# Antibody Fv variants against a DUF2442 domain-containing protein

The target was a DUF2442 domain-containing protein from Bacillales.

Target sequence: MRITSVIPTRNFKLLLVFDMQEYRIVDIRKFLKDDSGLLAEVRDDLELFLQVTLDDIAGTVCWPNGVDFEPALLYQECMDVDFP

Starting Fv, with heavy (H:) and light (L:) chains each numbered sequentially: VH: EVQLVESGPALVKPTQTLTLTCSFSGFSLSTGDVALSWIRQPPGKALEWLALIYSYGGKDYITYSSSLKTRLTISKDTSKSQVVLTMTNMDPVDTATYYCARSFGTNPLSRFGFDLWGRGTLVTVSS VL: QPVLTQPPSASGTPGQRVTISCSGSSSNKDIRVVSWYQQVPGTAPKLLIYGASNRPSGVPDRFSGSKSATSASLAISGLQSEDEADYYCAAKFRRDSLELVFGGGTKLTVL

A model of the two together, with the target as the first chain:
Amino acid sequence: MRITSVIPTRNFKLLLVFDMQEYRIVDIRKFLKDDSGLLAEVRDDLELFLQVTLDDIAGTVCWPNGVDFEPALLYQECMDVDFP
Amino acid sequence: EVQLVESGPALVKPTQTLTLTCSFSGFSLSTGDVALSWIRQPPGKALEWLALIYSYGGKDYITYSSSLKTRLTISKDTSKSQVVLTMTNMDPVDTATYYCARSFGTNPLSRFGFDLWGRGTLVTVSS
Amino acid sequence: QPVLTQPPSASGTPGQRVTISCSGSSSNKDIRVVSWYQQVPGTAPKLLIYGASNRPSGVPDRFSGSKSATSASLAISGLQSEDEADYYCAAKFRRDSLELVFGGGTKLTVL
């Protein structure tokens, strides 16, 4: 499973495309609500959050402070949130 | 020409602070696509990563080995094309060859390996 | 502290294929961003593989890498006498750190 595209929003959401052309939205404030340290920086600093990039070698998203996530964890979070 | 050269004392006494300088040429740290790390190797033993520094978006990002972070400080001097490591409270177990190494990529060192190494400098810690 | 485990030694005869493993040894065993290095004694390490499976320019295609979630492997096909060296893997364990860990190294002997 690979992420092929990422677009951040100013309200701390990631618009993600996965390699099966599935589109998902992840709310990073919710995903990281109980985290601290560098994870909290991604959740709380809009300038840093907007600097998310696609690592097309690893097939995931990462930030300049070294934070990354497994694609499956982001996919699972979308599934849990996006089925109201 | 792209290269890295380590310099510093060959001998340090226990408890002293070690200062090592990595002089680099043929590339820039300010473009955000390279990082410099310090890596050491005790004689006959494994490689151990110590610290990195890179610049991205006008900010410096620094990470230390979690086991050694209270003893390490890494900094850069872009006017001199140098990266400096200090390590406090040296002990004979810190005797090692210290390498400066470059990693390449648009992200932190984690995507790309160390594609350029200095020759290393041996530091002996002895009374 | 996360540890990357490699066999301390490996051996093969010229022309054979040899593999060297690299695996996480703690409960948080997922490894990421794997690279491999060759070190001839008395010299600095040389990059063989980055991103688990990519060869930099100048590395022969008989060197290859692969990765699962918890382990990585370096394969050397068509083994040659000049391949006798120490081999190290390196990986990142944490999603919230740039910290890298080296494996303990594997001494490869060509018989």

All structures and outcomes below were computed, and none was measured in an experiment.

## L:R95V

In the starting Fv, the initial parent sequence, L:R95 of CDR-L3 packed against target loop residue F69. Changing it to valine decreased predicted affinity. The mutant could not be placed reliably on the target; valine may be too short to cover the aromatic ring.

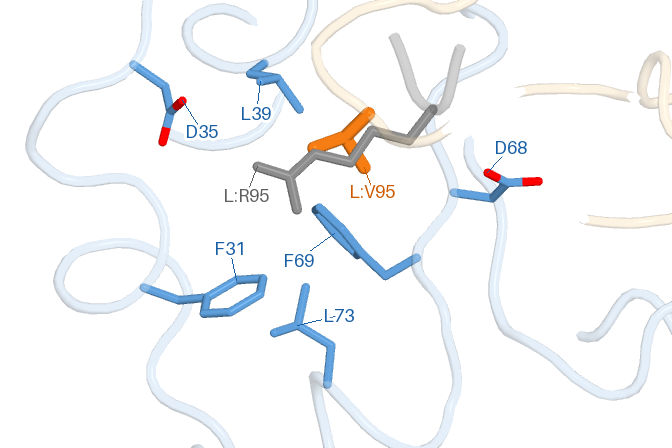
L:R95V near target L39, D68 and F69, with the old side chain gray, the new one orange and target residues blue. Here and below, any dashes link polar atoms that lie close in one sampled model; the text goes by what most predictions agree on, which may be fewer bonds.

## L:N54D and L:D96N

L:N54 in CDR-L2 grazed target I57, and L:D96 in CDR-L3 rested on target L39, in a helix. Together the changes were computed to be strongly unfavorable. No dependable pose emerged, and the effects of adding one charge and removing another could not be separated.

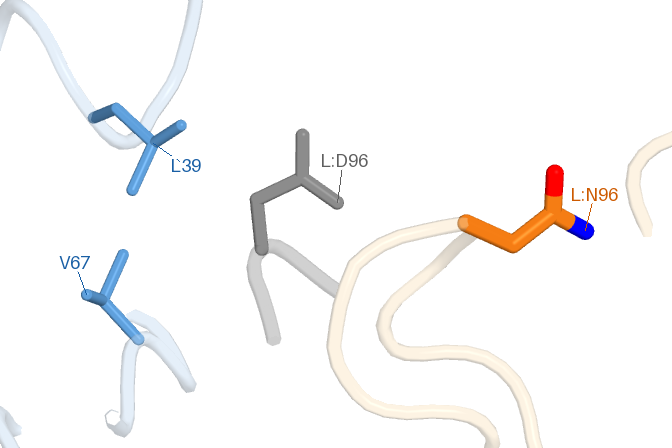
L:D96N overlaid on the parent pose, near target L39 and V67.

## L:R95L

Leucine replaced the arginine lying against target F69. Predicted affinity fell, and the binding mode was uncertain. Together with valine, this suggested that hydrophobicity alone could not replace arginine's reach or charge.

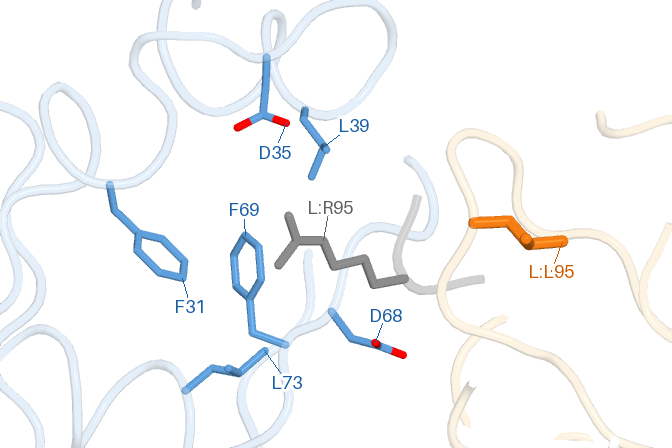
L:R95L overlaid on the parent pose, near target D68 and F69.

## L:R32N and L:D96W

L:R32 in CDR-L1 formed a salt bridge with target D68, while L:D96 contacted target L39. The mutant was computed to be unfavorable. Its pose was unresolved, but neutral asparagine cannot keep a salt bridge, and tryptophan's bulk may have added to the cost.

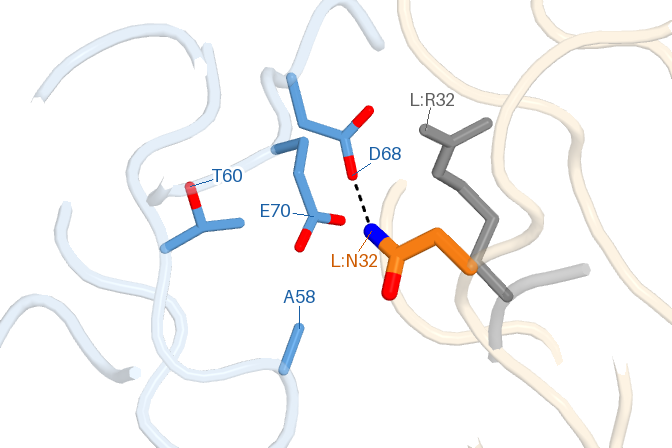
L:R32N near target D68 and E70.

## H:Y56H, H:K59R and L:D96Y

In CDR-H2, H:Y56 packed on target P64 and H:K59 brushed target D45; L:D96 lay against target L39. Predicted affinity decreased sharply with the three changes. Without a trustworthy pose, the loss could not be traced to any one of them.

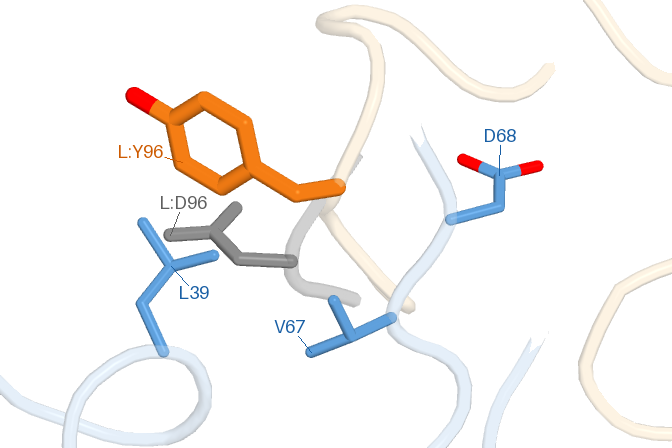
L:D96Y near target L39, V67 and D68.

## H:Y56R and L:K92R

H:Y56 covered target P64, and L:K92 in CDR-L3 made a hydrogen bond to the target G66 backbone and a salt bridge with target D68. Predicted affinity was essentially unchanged, so the parent sequence was retained. L:R92 kept both interactions, consistent with either basic side chain suiting this site. H:R56 only skimmed target Q51, T53 and P64, the pose shifted, and H:R111 lost its salt bridge with target D55.

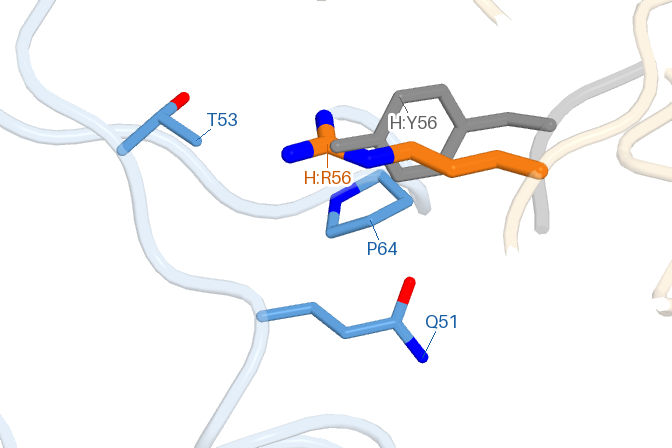
H:Y56R near target Q51, T53 and P64.

## H:Y54D, H:K59H and L:R95V

H:Y54 in CDR-H2 hydrogen-bonded to the target P64 backbone, H:K59 lightly touched target D45, and L:R95 packed on target F69. This combination was computed to be highly unfavorable and gave no reliable pose. L:R95V had been detrimental alone, and losing the tyrosine's hydrogen bond plausibly compounded it.

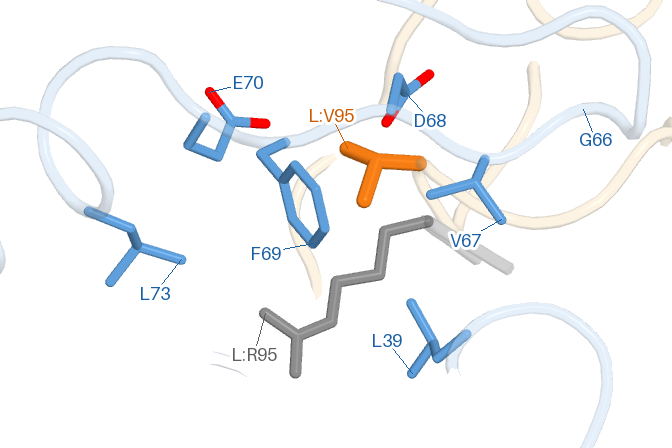
L:R95V overlaid on the parent pose, near target D68, F69 and E70.

## H:Y61V and L:L98H

H:Y61 in CDR-H2 packed on target P64 and N65, and L:L98 in CDR-L3 on neighboring target G66. A large decrease in predicted affinity followed. The complex was poorly defined, perhaps because a smaller residue and a more polar one both weakened packing on the same target loop.

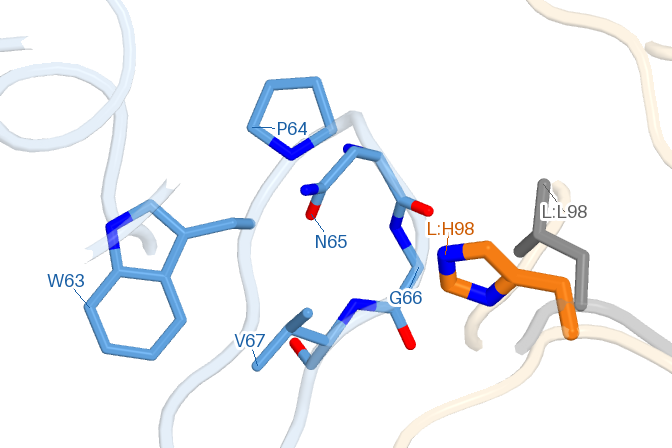
L:L98H overlaid on the parent pose, near target N65, G66 and V67.

## H:Y54I, H:N107H and L:R32Y

H:Y54 bonded to the target P64 backbone, H:N107 in CDR-H3 packed on target strand residue C62, and L:R32 paired with target D68. The changes were computed to be unfavorable. No pose was well supported, although isoleucine lacks the hydroxyl and tyrosine the charge that the old polar contacts presumably required.

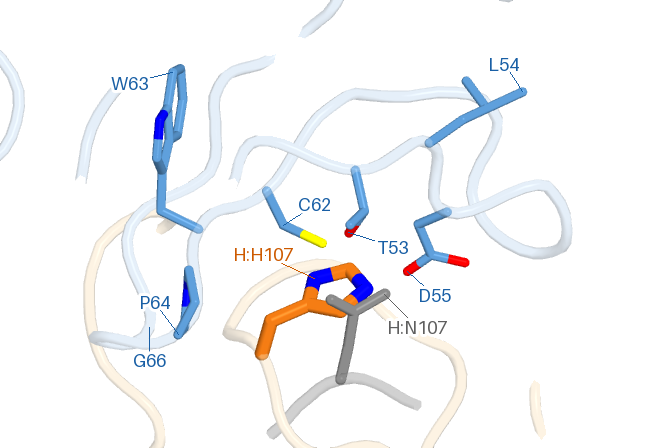
H:N107H overlaid on the parent pose, near target D55 and C62.

## H:G57N, H:Y61T and L:D96W

H:G57 in CDR-H2 had no consistent target contact, whereas H:Y61 lay on target P64 and N65 and L:D96 on target L39. Predicted affinity dropped steeply. The mutant's placement was uncertain; loss of the H:Y61 ring was one possible cause.

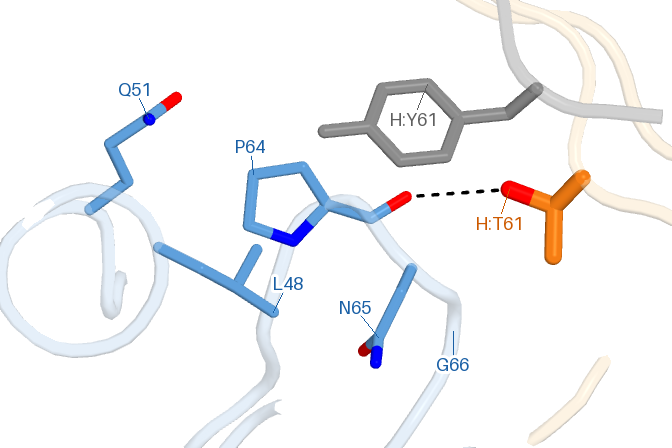
H:Y61T near target P64, N65 and G66.

## H:Y61K

Lysine alone replaced the tyrosine covering target P64 and N65. The change was computed to be strongly unfavorable, leaving no credible pose. A flexible, charged chain probably could not reproduce the tyrosine's fit against this loop.

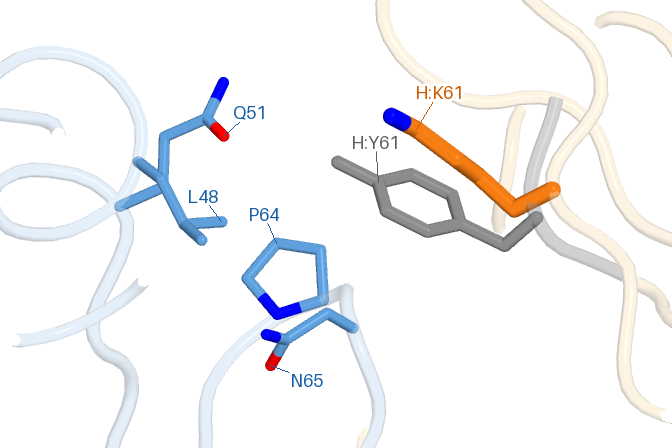
H:Y61K overlaid on the parent pose, near target P64 and N65.

## H:Y56H

The tyrosine packed on target P64 was changed to histidine, this time alone. Predicted affinity decreased, and the pose was not established. Histidine may offer too little reach or packing surface, although arginine's tolerance alongside L:K92R argued against a strict need for tyrosine.

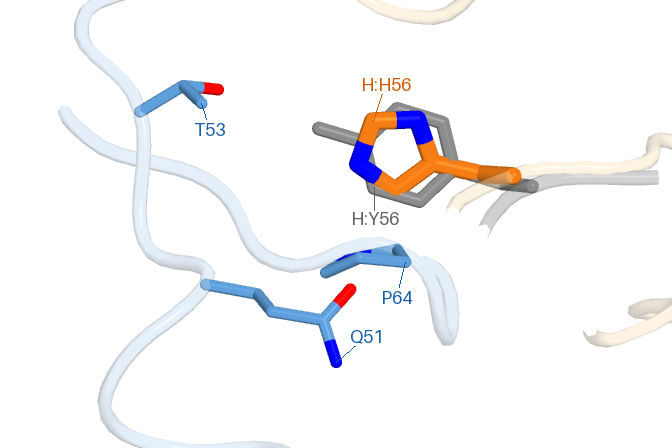
H:Y56H near target Q51, T53 and P64.

## H:N107S

Serine replaced the CDR-H3 asparagine that packed on target C62. Predicted affinity increased, and this mutant became the parent sequence. H:S107 packed against and hydrogen-bonded to target D55, H:S110 gained a backbone hydrogen bond to the same residue, and H:L109 gained packing on target C62 and D68. The smaller side chain probably let the loop settle closer, outweighing loss of the salt bridge between H:R111 and target D55.

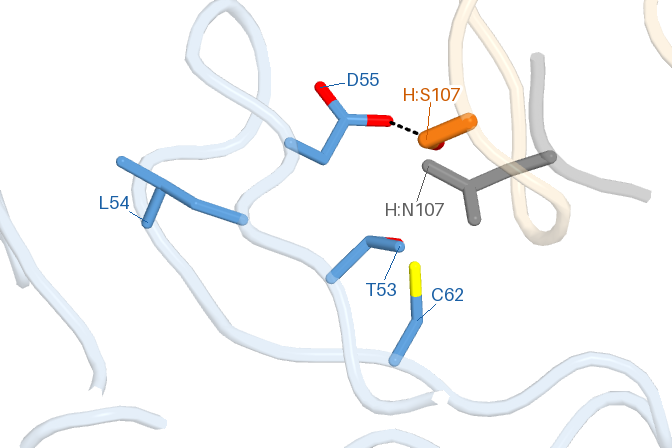
H:N107S near target D55 and C62.

## H:P108M and L:R95W

In the new parent sequence, H:P108 packed on target C62, W63 and P64. L:R95 packed on target D68 and F69 and shared a backbone-to-backbone hydrogen bond with D68. The pair was computed to be very unfavorable and yielded no dependable pose. Removing proline may have loosened CDR-H3, while tryptophan may have fitted poorly beside target F69.

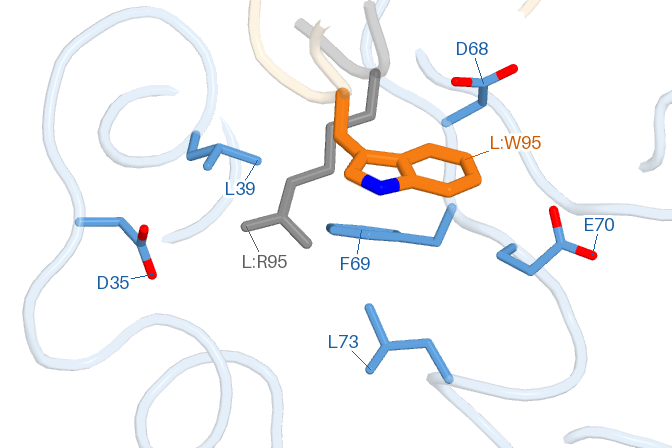
L:R95W near target L39, D68 and F69.

## H:Y61F and L:L98G

H:Y61 contacted target P64 and N65, and L:L98 contacted target G66. Predicted affinity fell substantially, with the binding mode unresolved. Phenylalanine preserved the ring, so the missing hydroxyl, the loss of leucine's side chain, or both could have been responsible.

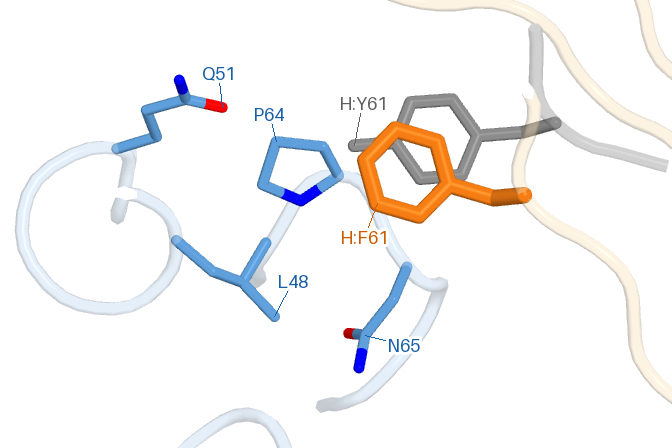
H:Y61F near target Q51, P64 and N65.

## H:G57D, H:T106P and L:A52S

None of H:G57, H:T106 (CDR-H3) or L:A52 (CDR-L2) touched the target consistently. The changes were computed to be favorable, and all three entered the parent sequence. H:D57 hydrogen-bonded to target Q51, despite lying near the like-charged target E47. H:P106 packed on target I57, while L:S52 still made no steady contact.

Elsewhere, H:L109 and L:V33 gained packing on target A58 and H:S110 on target I57, which L:Y50 no longer packed against. Broader coverage of this nonpolar loop patch may have helped, but no single change could be credited.

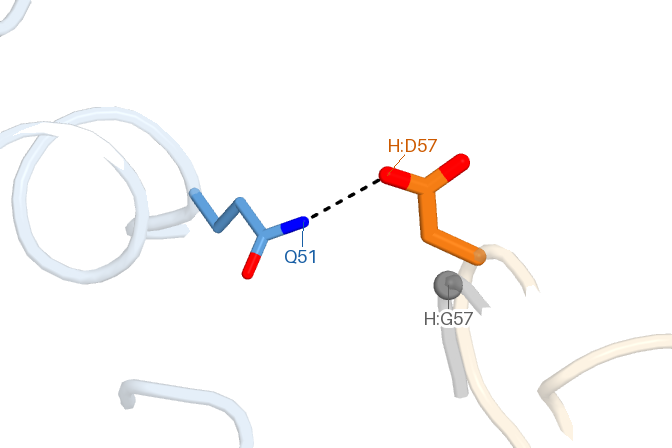
H:G57D near target Q51.

## H:F112A and L:F93L

Neither H:F112 in CDR-H3 nor L:F93 in CDR-L3 had a stable target contact. Predicted affinity rose, and both changes were carried forward. The new residues also stayed clear of the target; H:P106 gained packing on target D55, while H:S110 lost its backbone hydrogen bond there. These contacts did not explain the gain, which may have reflected indirect loop adjustment.

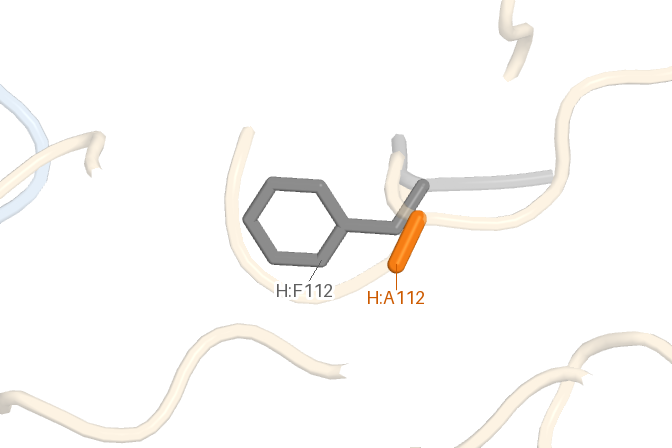
H:F112A, with no target residue close enough to be drawn.

## H:Y54F, L:R95H and L:D96E

H:Y54 packed on target P64 and hydrogen-bonded to its backbone. L:R95 engaged target D68 and F69, and L:D96 rested on target L39. The mutant was computed to be strongly unfavorable and was not kept.

L:H95 retained the old contacts and added hydrogen bonds to target D68, and L:E96 stayed on target L39. H:S110 regained its backbone bond to target D55. However, H:F54 lost the hydrogen bond and only grazed target P64, while L:K92 and L:L98 lost packing on target G66 and N65, respectively. A weaker hold on this loop was a plausible cause, though no change was isolated.

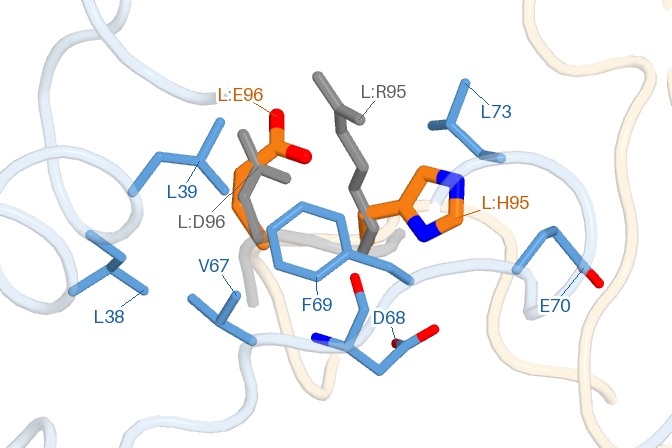
L:R95H and L:D96E near target L39, D68 and F69.

## Final design and target preferences

The best design carried H:G57D, H:T106P, H:N107S, H:F112A, L:A52S and L:F93L. Its predicted affinity was far higher than that of the starting Fv, and its interface was modelled with confidence.

Final sequence: VH: EVQLVESGPALVKPTQTLTLTCSFSGFSLSTGDVALSWIRQPPGKALEWLALIYSYDGKDYITYSSSLKTRLTISKDTSKSQVVLTMTNMDPVDTATYYCARSFGPSPLSRAGFDLWGRGTLVTVSS VL: QPVLTQPPSASGTPGQRVTISCSGSSSNKDIRVVSWYQQVPGTAPKLLIYGSSNRPSGVPDRFSGSKSATSASLAISGLQSEDEADYYCAAKLRRDSLELVFGGGTKLTVL

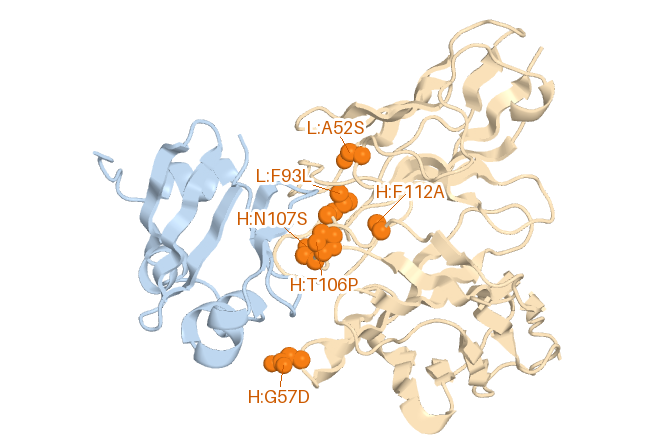
The final complex, with the target pale blue, the binder pale orange and side chains differing from the start as orange spheres.

The predictions favored enclosing the target P64–G66 loop with tyrosines at H:54, H:56 and H:61 and leucine at L:98, with H:Y54 hydrogen-bonding to the backbone. Target D68 and E70 suited basic partners: L:R32 bridged both, and lysine or arginine at L:92 paired with D68. Arginine was preferred at L:95, against target F69.

In CDR-H3, the clearest single gain came from a small hydroxyl side chain at H:107, facing target D55. H:P106, H:P108 and H:L109 supplied compact nonpolar packing on target I57, C62 and A58, respectively. H:D57 added a hydrogen bond to target Q51, though its benefit was never isolated.

The predictions disfavored aliphatic replacements for L:R95, histidine at H:56 and lysine at H:61. Every mutant altering H:Y54, L:R32, L:D96 (on target L39) or L:L98 was also computed to be unfavorable, although each carried other changes.